The starting design is an antibody Fv modelled against cytidine deaminase.

Target sequence: MTESDRKTPIDALFDAAGSVRERAHAPYSRFRVGAAVIDETGALHTGCNVENAAYPEGICAEAAAIAAMVASGGRRIRAIAVIGSGAAMTTPCGGCRQRIREFADADTRIHLHDPATDSRHSLSLEELLPLAFGPANLKDEIR

Starting Fv: VH: EVQLQESGTELVKPGASVKISCKASGYTDPDDAMHWVKQRPEQGLEWIGYIRPANGIKKYNEKFKVKATLTADQSSSTAYMQLNSLTSEDSAVYFCKRDDSRSRYKDYWGQGTTLTVSS VL: DIELTQSPSSLSASLGGKVTITCKASQDIGSIDGWYQHKPGKGPRLLIHYTSKLVPGIPSRFRGSGSGRDYSFSISNLEGGDIATYYCLQVFLVPTFGGGTKLEIK

A model of the two together, with the target as the first chain:
């Protein structure tokens, strides 16, 4: 066990997402998702999906991680990783892409894991949610 | 406009402690982190840690967690860094830096506080 | 901790010229969080954030690019006011700065 065996920062992000995923409340789908966010100061926040018997009332992992970030005073998403429990690469749902946008820019990196190839992917928010409505759409129209 | 004003230059003896202040003027969001950065010639810039004044949440670089203590007074918009058990290695310029949650593109820096530790 | 290896440590260039500074991370960081200009007696000034995004009010002759571990910063049409030391910054978990590049203009 040498210094060269230390986990990378991106490893730490995926490990945190994977760990919190195991705590998910997903009795209806049995599909667990974890998310980990690095905020503008470098601090780490996590969340997992929380299903509801009234299916529309579920909370995705990304929303939970963002809520944890904001509750701790974090204001921007530096990076986010999302890990699911299925055989296919899990990506944020459309609603959670918009939730990420509130605290992120078009270039913000979304880190995903493809279990079929055991590979990691880095995508921009713009690739996942092109031409997104964001805070700038509201600021200059009031003036 | 936000401006950060640090306390003035300090000359102190080895083994003493010093408390450096950083006062924000203008509108600031108390949830925004106030960071501290050490600058020495030849060593560049080192991040010391941050504090969020609104809730007191803080994080330290491991190198400084014994050396530095960060506090804040939200009512006066002032952050403080206390440096303990001073040695000549602590002689440096110390900056405060504040994030700006209203503008994702801005941060603000103090003018720097020069600390000289001499026998 | 992530090391940022900034090159060169110093350089000299002519008015109106162009310089390029590189910042190589010891690990993949996804983006460089800032490029700063620092002049004696003042606090550093943020020029570019998130690899390539120009801070409002900063001239477009300042540019940034890169991905993964490899990041670049350039200044075109050099002016006397560009004499400064430049730093890169990343904030992934533990913030770290590059070693700095001192720019002189003849």
């Amino acid at each position: 066990m040498t210094e060269s065996d230390r986990k990378t920062p991106i490893d730490a992000l995926f490990d945190a997402a994977g760990s919190v995923r195991e705590r998910a409340h997903a009795p209806y789908s049995r599909f667990r998702v974890g998310a980990a966010v690095i905020d503008e100061t470098g601090a780490l926040h996590t969340g997992c999906n929380v299903e509801n018997a009234a299916y529309p009332e579920g909370i995705c992992a990304e929303a939970a991680a963002i809520a944890a970030m904001v509750a701790s005073g974090g204001r921007r998403i530096r990076a986010i990783a999302v890990i699911g429990s299925g055989a296919a690469m899990t990506t944020p749902c459309g609603g959670c892409r918009q939730r990420i946008r509130e605290f992120a820019d078009a270039d913000t990196r979304i880190h995903l894991h493809d279990p079929a190839t055991d590979s990691r992917h880095s995508l921009s928010l713009e690739e996942l949610l092109p031409l997104a409505f964001g805070p700038a759409n509201l600021k200059d129209e009031i003036r | 406009e936000v401006q950060l004003q640090e306390s003035g230059t300090e000359l102190v003896k080895p083994g003493a402690s010093v408390k450096i202040s950083c006062k924000a003027s203008g509108y600031t969001d108390p949830d925004d982190a106030m960071h501290w950065v050490k600058q020495r010639p030849e060593q560049g810039l080192e991040w010391i840690g941050y504090i969020r004044p609104a809730n007191g949440i803080k994080k330290y670089n491991e190198k400084f967690k014994v050396k530095a203590t960060l506090t804040a007074d939200q009512s006066s918009s002032t952050a403080y860094m206390q440096l303990n058990s001073l040695t000549s290695e602590d002689s440096a310029v110390y900056f405060c830096k504040r994030d700006d949650s209203r503008s994702r593109y801005k941060d603000y820096w103090g003018q720097g506080t020069t600390l000289t530790v001499s026998s | 901790d992530i090391e940022l290896t900034q090159s060169p440590s110093s350089l000299s260039a002519s008015l109106g010229g162009k310089v390029t500074i590189t910042c190589k991370a010891s690990q993949d960081i996804g983006s460089i969080d800032g490029w700063y200009q620092h002049k004696p007696g003042k606090g550093p000034r943020l020029l570019i954030h998130y690899t390539s995004k120009l801070v409002p009010g900063i001239p477009s002759r300042f540019r940034g690019s890169g991905s993964g571990r490899d990041y670049s910063f350039s200044i075109s049409n050099l002016e006397g006011g560009d004499i400064a030391t430049y730093y890169c910054l990343q904030v992934f978990l533990v913030p770290t700065f590059g070693g700095g590049t001192k720019l002189e203009i003849k």

Residues are numbered sequentially along each chain rather than by an antibody scheme. Antibody residues are marked heavy or light, and all others belong to the target. The structures and the effects of substitutions described here are computed predictions, not measurements.

The heavy chain lies across the target segments Asp39 to Thr41 and Ser72 to Arg76. Heavy Arg52 reaches both, heavy Tyr50 hydrogen-bonds to Thr41, and heavy Asp29 and heavy Asp31 pair with Arg75. Alongside, light Phe92 and light Leu93 cover a hydrophobic patch around Pro9, Ile10 and Ile38, while light Asp33 forms a salt bridge with Arg78. Each variant is made from, and compared with, the best design so far, called the template.

When heavy Asp31Trp is applied, binding to the target is predicted to strengthen. This CDR-H1 position gives up its salt bridge with Arg75 and lays an indole ring against Ser72 and Gly73. Glycine leaves the backbone accessible to a flat ring, and covering that surface may be worth more than the ion pair. The variant becomes the template.

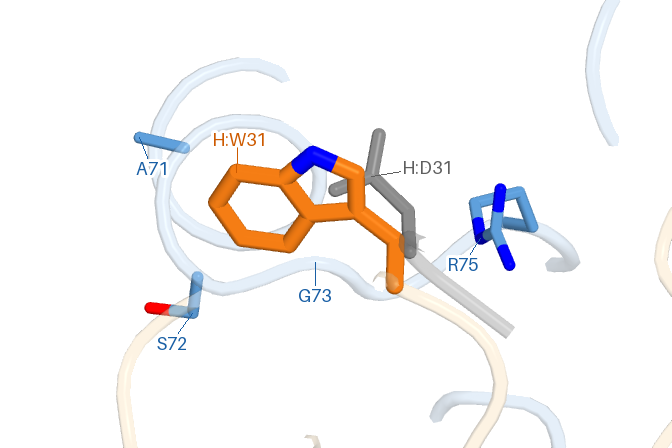
Heavy Asp31Trp, with the old side chain in gray, the new one in orange, and target Ala71, Ser72, Gly73 and Arg75 in blue. Here and below, any dashes link polar atoms that lie close in one sampled model; a bond that most other predictions lack is treated as absent in the text.

The point to know about heavy Asp99Gln is that it strengthens the modelled interaction. In CDR-H3, the aspartate holds a negative charge close to Glu40, whereas the neutral glutamine rests against that residue and hydrogen-bonds to its backbone. Replacing a repulsion with a polar bond probably accounts for the gain. New backbone hydrogen bonds also appear at Ser72 and Arg76, although heavy Asp29 loses its pairing with Arg75. The substitution is carried forward.

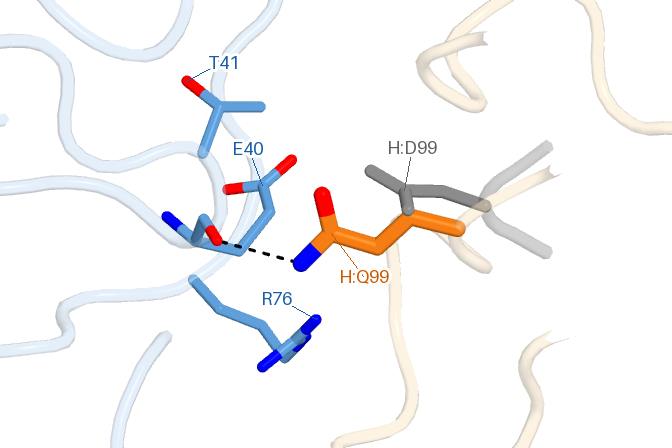
Heavy Asp99Gln beside target Glu40, Thr41 and Arg76.

Within the binding region, heavy Arg52Lys/light Tyr50Asn is expected to disfavor binding. The CDR-H2 arginine bridges to Asp39 and Glu40 and bonds to the Gly73 backbone; lysine, despite its matching charge, bonds only to the Ser72 backbone. In CDR-L2, asparagine still hydrogen-bonds to Asp107 but lacks the tyrosine's close fit against it. Either change could be responsible, and neither is kept.

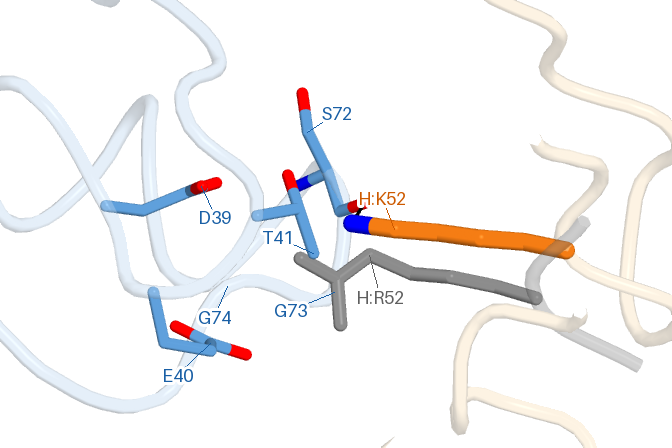
Heavy Arg52Lys with target Asp39 to Thr41 and Ser72 to Gly74.

With heavy Gln99His in place, the antibody is predicted to bind less well. Histidine only grazes Glu40 and makes no bond to its backbone, and neighboring CDR-H3 residues lose hydrogen bonds to Arg76. The rigid ring seems unable to place a donor where the flexible amide does. The template keeps glutamine.

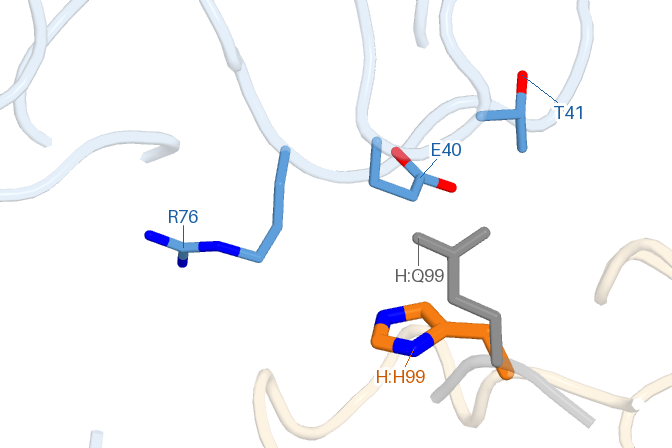
Heavy Gln99His near target Glu40, Thr41 and Arg76.

For the light Gly30Asp/light Val91Asn variant, computed binding is stronger than that of the template. Where the CDR-L1 glycine has no steady contact, aspartate forms a salt bridge with Arg78, lies against Arg109 and hydrogen-bonds to His111. In CDR-L3, a valine that merely brushes the target gives way to an asparagine bonded to the Glu40 backbone. Both supply polar partners to a polar surface, apparently outweighing contacts lost by light Asp28 and light Ile29. The credit cannot be divided, and both enter the template.

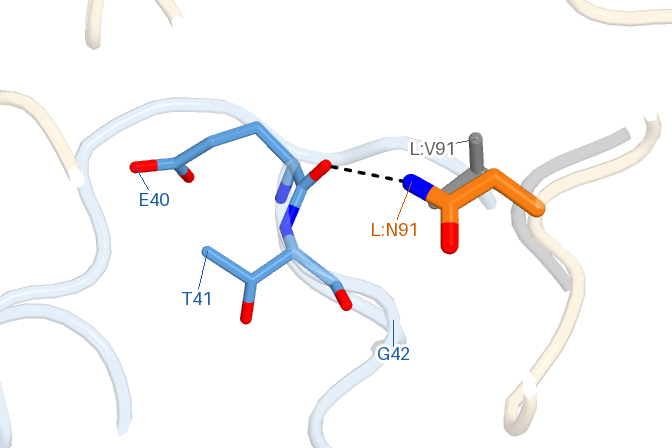
Light Val91Asn beside target Glu40, Thr41 and Gly42.

When heavy Arg104Pro/light Ser31Leu is applied, predicted binding stays about the same. Proline in CDR-H3 still touches Arg76 but forfeits the arginine's salt bridges with Asp105 and Asp107. Leucine in CDR-L1 keeps the backbone hydrogen bond with Arg78 and adds side-chain contact there, while light Asp30 loses its salt bridge. Gains and losses may cancel, or each may be small. The template is unchanged.

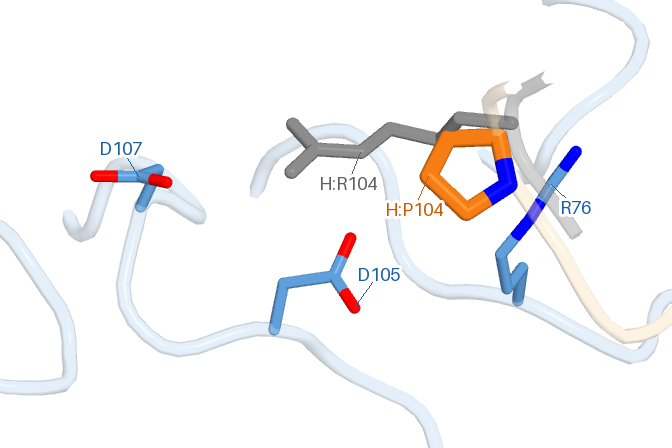
Heavy Arg104Pro with target Arg76, Asp105 and Asp107.

What matters about light Asn91Asp is that it weakens the predicted interaction. Aspartate gains a salt bridge with Arg78, but the bond to the Glu40 backbone disappears, as does the one between light Ser31 and Arg78. A carboxylate cannot donate a hydrogen bond as an amide can, and Arg78, already paired with light Asp30 and light Asp33, may gain little from another acid. Asparagine stays.

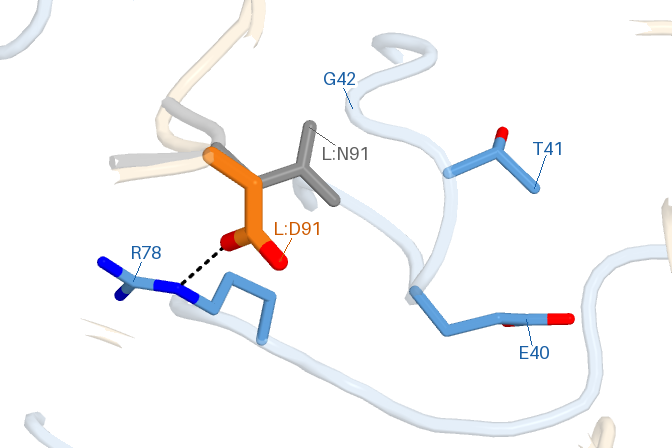
Light Asn91Asp with target Glu40, Thr41, Gly42 and Arg78.

Heavy Ser101Leu, within CDR-H3, strongly disfavors binding in the model. Both side chains lie against Arg75, and the differences arise nearby: heavy Gln99 lets go of Glu40, and heavy Arg104 loses close contact with Asp105 and approaches the like charge of target Arg101. The branched side chain may push the loop out of register. Serine is retained.

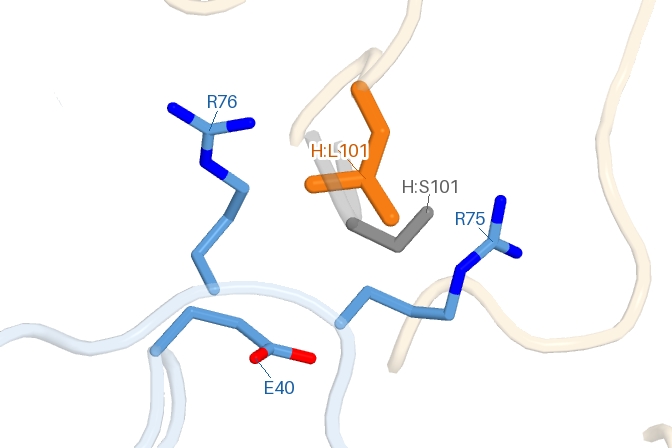
Heavy Ser101Leu near target Glu40, Arg75 and Arg76.

With heavy Trp31Leu/light Tyr50Glu in place, the antibody is expected to bind worse. The tryptophan covers Gly73 and Arg75 in this template, and leucine reaches only Gly73. The tyrosine lies against Arg78, Asp107 and Thr108 and bonds to the Arg109 backbone, whereas glutamate brings a negative charge close to Asp105 and Asp107. Lost surface and repulsion are both plausible causes, and the pair is set aside.

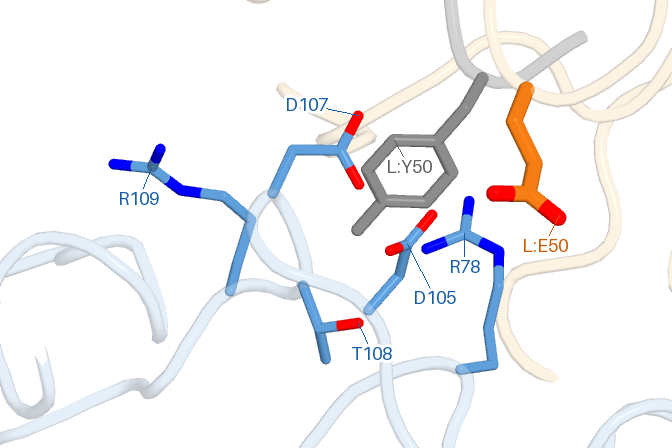
Light Tyr50Glu with target Arg78, Asp105, Asp107, Thr108 and Arg109.

For the heavy Ser101Tyr variant, modelled binding is weaker than that of the template. Tyrosine meets Arg75 as serine does and nothing else shifts, so the contacts do not explain the loss. Together with the leucine result, it suggests that a small residue suits this position, though size cannot be the whole story, since the larger tyrosine costs less. Serine again stays.

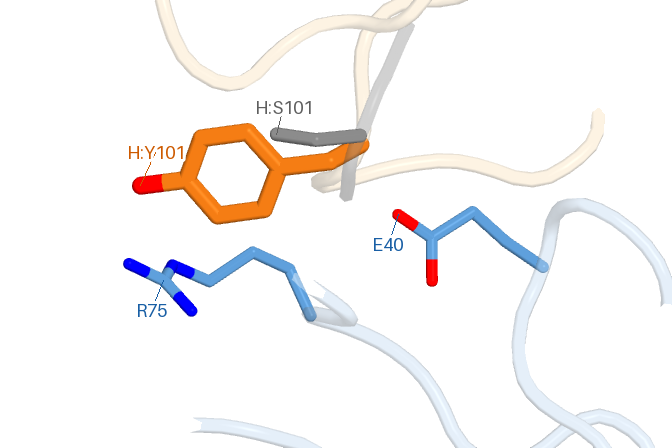
Heavy Ser101Tyr beside target Glu40 and Arg75.

When light Ser31Leu is applied alone, binding is expected to remain essentially unchanged. The position trades its backbone hydrogen bond with Arg78 for side-chain contact, while light Tyr50, light Asn91 and light Phe92 pick up interactions with the same arginine. The surroundings of Arg78 appear able to rearrange at little cost. The substitution is not adopted.

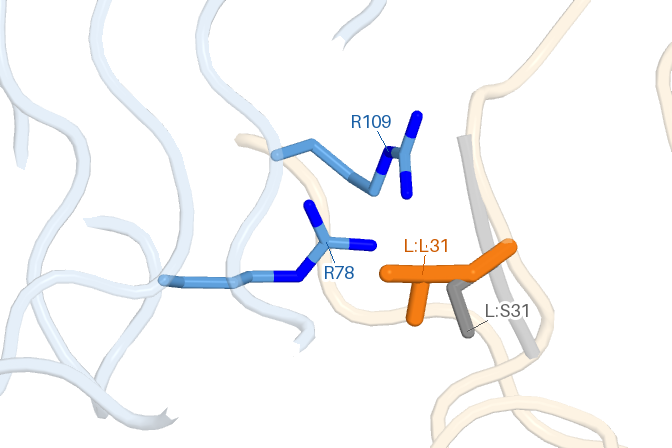
Light Ser31Leu beside target Arg78 and Arg109.

The point to know about heavy Arg52Leu is that it greatly weakens the computed interaction. Leucine still touches Gly73 but can neither bond to its backbone nor pair with Asp39 and Glu40. Heavy Asn55 also loses its bond to Ser72. Nonpolar contact seems a poor replacement for a guanidinium group at this acidic loop, and the template keeps arginine.

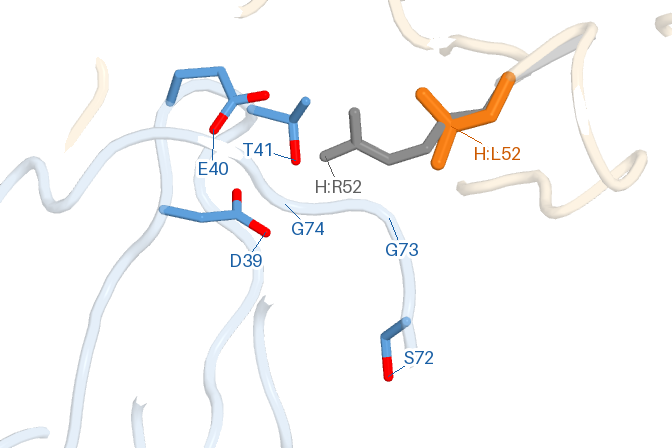
Heavy Arg52Leu with target Asp39 to Thr41 and Ser72 to Gly74.

Light Pro95Ser, within CDR-L3, has a roughly neutral influence on predicted binding. Neither residue makes lasting contact with the target. Light Phe92 gains contact with Arg78, and light Leu93 a backbone hydrogen bond with Gly42, but these bring no clear advantage. Proline remains.

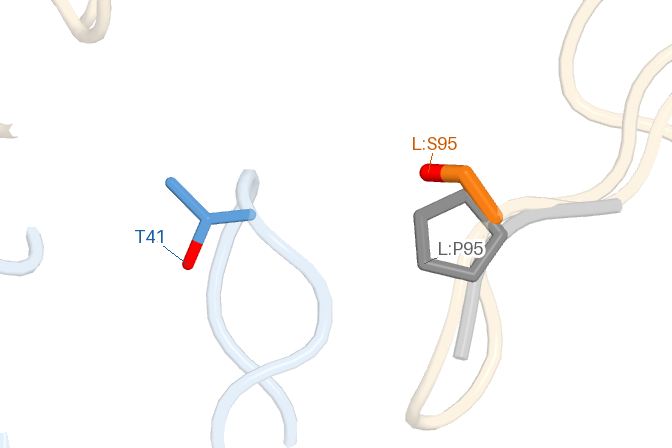
Light Pro95Ser with target Thr41.

With heavy Arg52Thr in place, the antibody is predicted to bind far worse. The short threonine holds on to none of the arginine's partners, Asp39, Glu40 and Gly73. Since the other contacts are unchanged, the loss most likely reflects the arginine's own interactions. The variant is discarded.

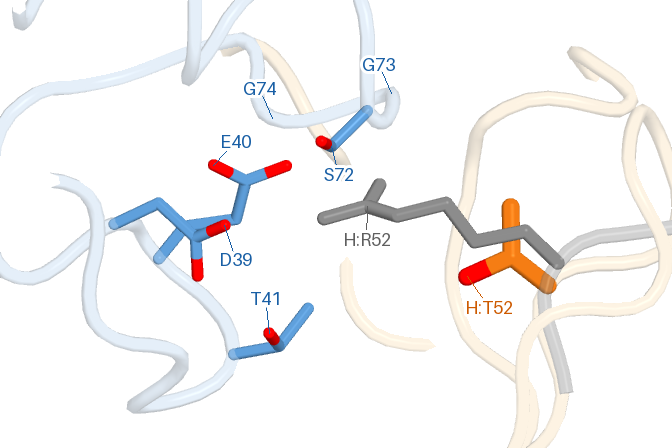
Heavy Arg52Thr with target Asp39 to Thr41 and Ser72 to Gly74.

For the heavy Gln99Tyr variant, computed binding falls below that of the template. The ring lies against Glu40 and Arg76 but does not bond to the Glu40 backbone, and heavy Asn55 and heavy Ser103 lose their hydrogen bonds to the target. As with histidine, a ring seems unable to stand in for a well-placed amide. Glutamine is retained.

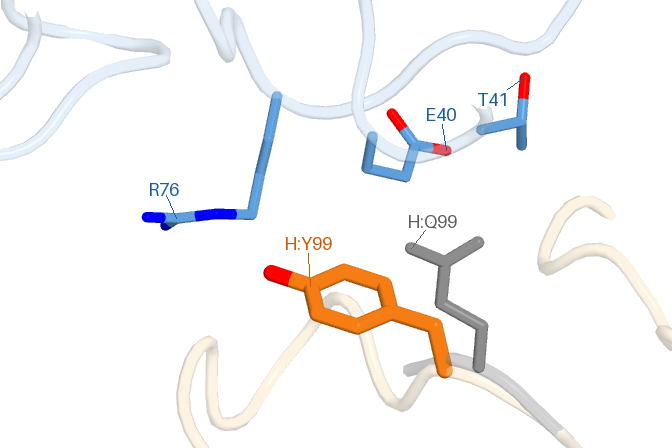
Heavy Gln99Tyr near target Glu40, Thr41 and Arg76.

When heavy Ser103Lys is applied, modelled binding holds about level. This CDR-H3 position loses its backbone hydrogen bond with Arg76, and the lysine only skims Arg76 and Glu141, without forming a salt bridge. Added light-chain contacts with Arg78 may compensate. The template stands.

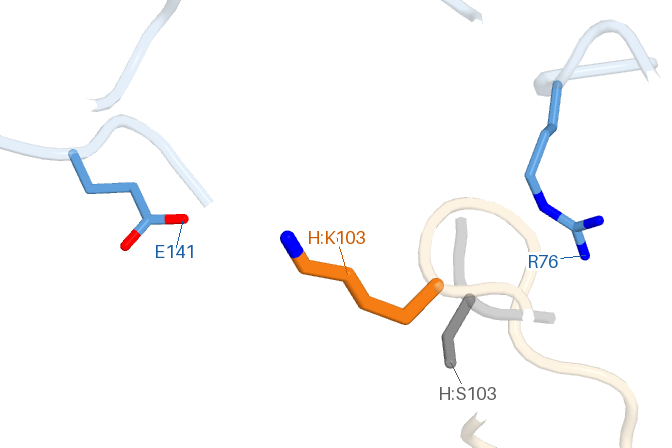
Heavy Ser103Lys with target Arg76 and Glu141.

Within the binding region, heavy Arg52Asn/heavy Asp100Leu is predicted to disfavor binding severely. Asparagine scarcely reaches Gly73 and loses the salt bridges with Asp39 and Glu40. In CDR-H3, the aspartate's faint contact with Arg76 is absent with leucine. The other substitutions of heavy Arg52 suggest that its loss would suffice, but the leucine's share is not isolated. Neither is kept.

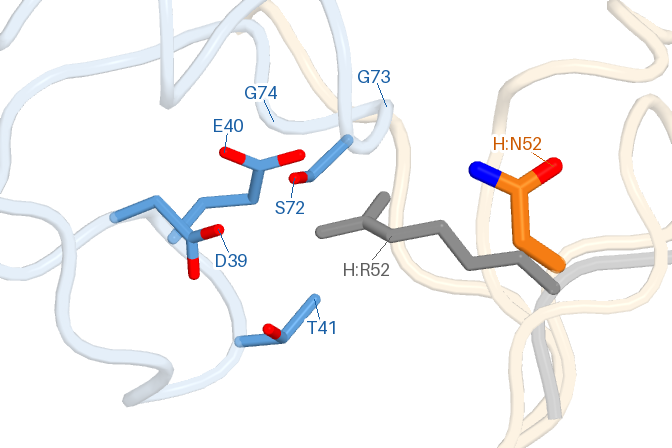
Heavy Arg52Asn with target Asp39 to Thr41 and Ser72 to Gly74.

The best design overall carries heavy Asp31Trp/heavy Asp99Gln/light Gly30Asp/light Val91Asn. It is predicted to bind far better than the starting Fv, and its interface is modelled with confidence.

Final Fv: VH: EVQLQESGTELVKPGASVKISCKASGYTDPWDAMHWVKQRPEQGLEWIGYIRPANGIKKYNEKFKVKATLTADQSSSTAYMQLNSLTSEDSAVYFCKRQDSRSRYKDYWGQGTTLTVSS VL: DIELTQSPSSLSASLGGKVTITCKASQDIDSIDGWYQHKPGKGPRLLIHYTSKLVPGIPSRFRGSGSGRDYSFSISNLEGGDIATYYCLQNFLVPTFGGGTKLEIK

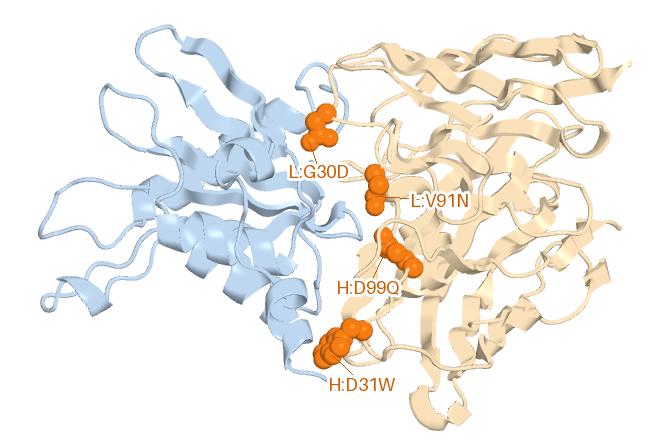
The whole final complex, with the target in pale blue, the antibody in pale orange, and side chains that differ from the start as orange spheres.

The predictions favor a binder that meets the acidic Asp39 and Glu40 loop with positive charge and hydrogen-bond donors. That means arginine at heavy 52 above all, with glutamine at heavy 99 and asparagine at light 91 bonding to the Glu40 backbone. Around Gly73 and Arg75, they favor a broad tryptophan ring at heavy 31 and a small serine at heavy 101. Arg78 is met by aspartates at light 30 and light 33 and by tyrosine at light 50, while light Phe92 and light Leu93 cover the hydrophobic patch at Pro9, although none of these is tested alone.

The models disfavor replacing heavy Arg52, placing rings at heavy 99 or bulk at heavy 101, and putting an acid at heavy 99, light 91 or possibly light 50. Light 31, light 95, heavy 103 and perhaps heavy 104 tolerate the substitutions tried. On this surface, a salt bridge does not by itself raise predicted affinity, and its worth depends on the surface contact or hydrogen bond it displaces.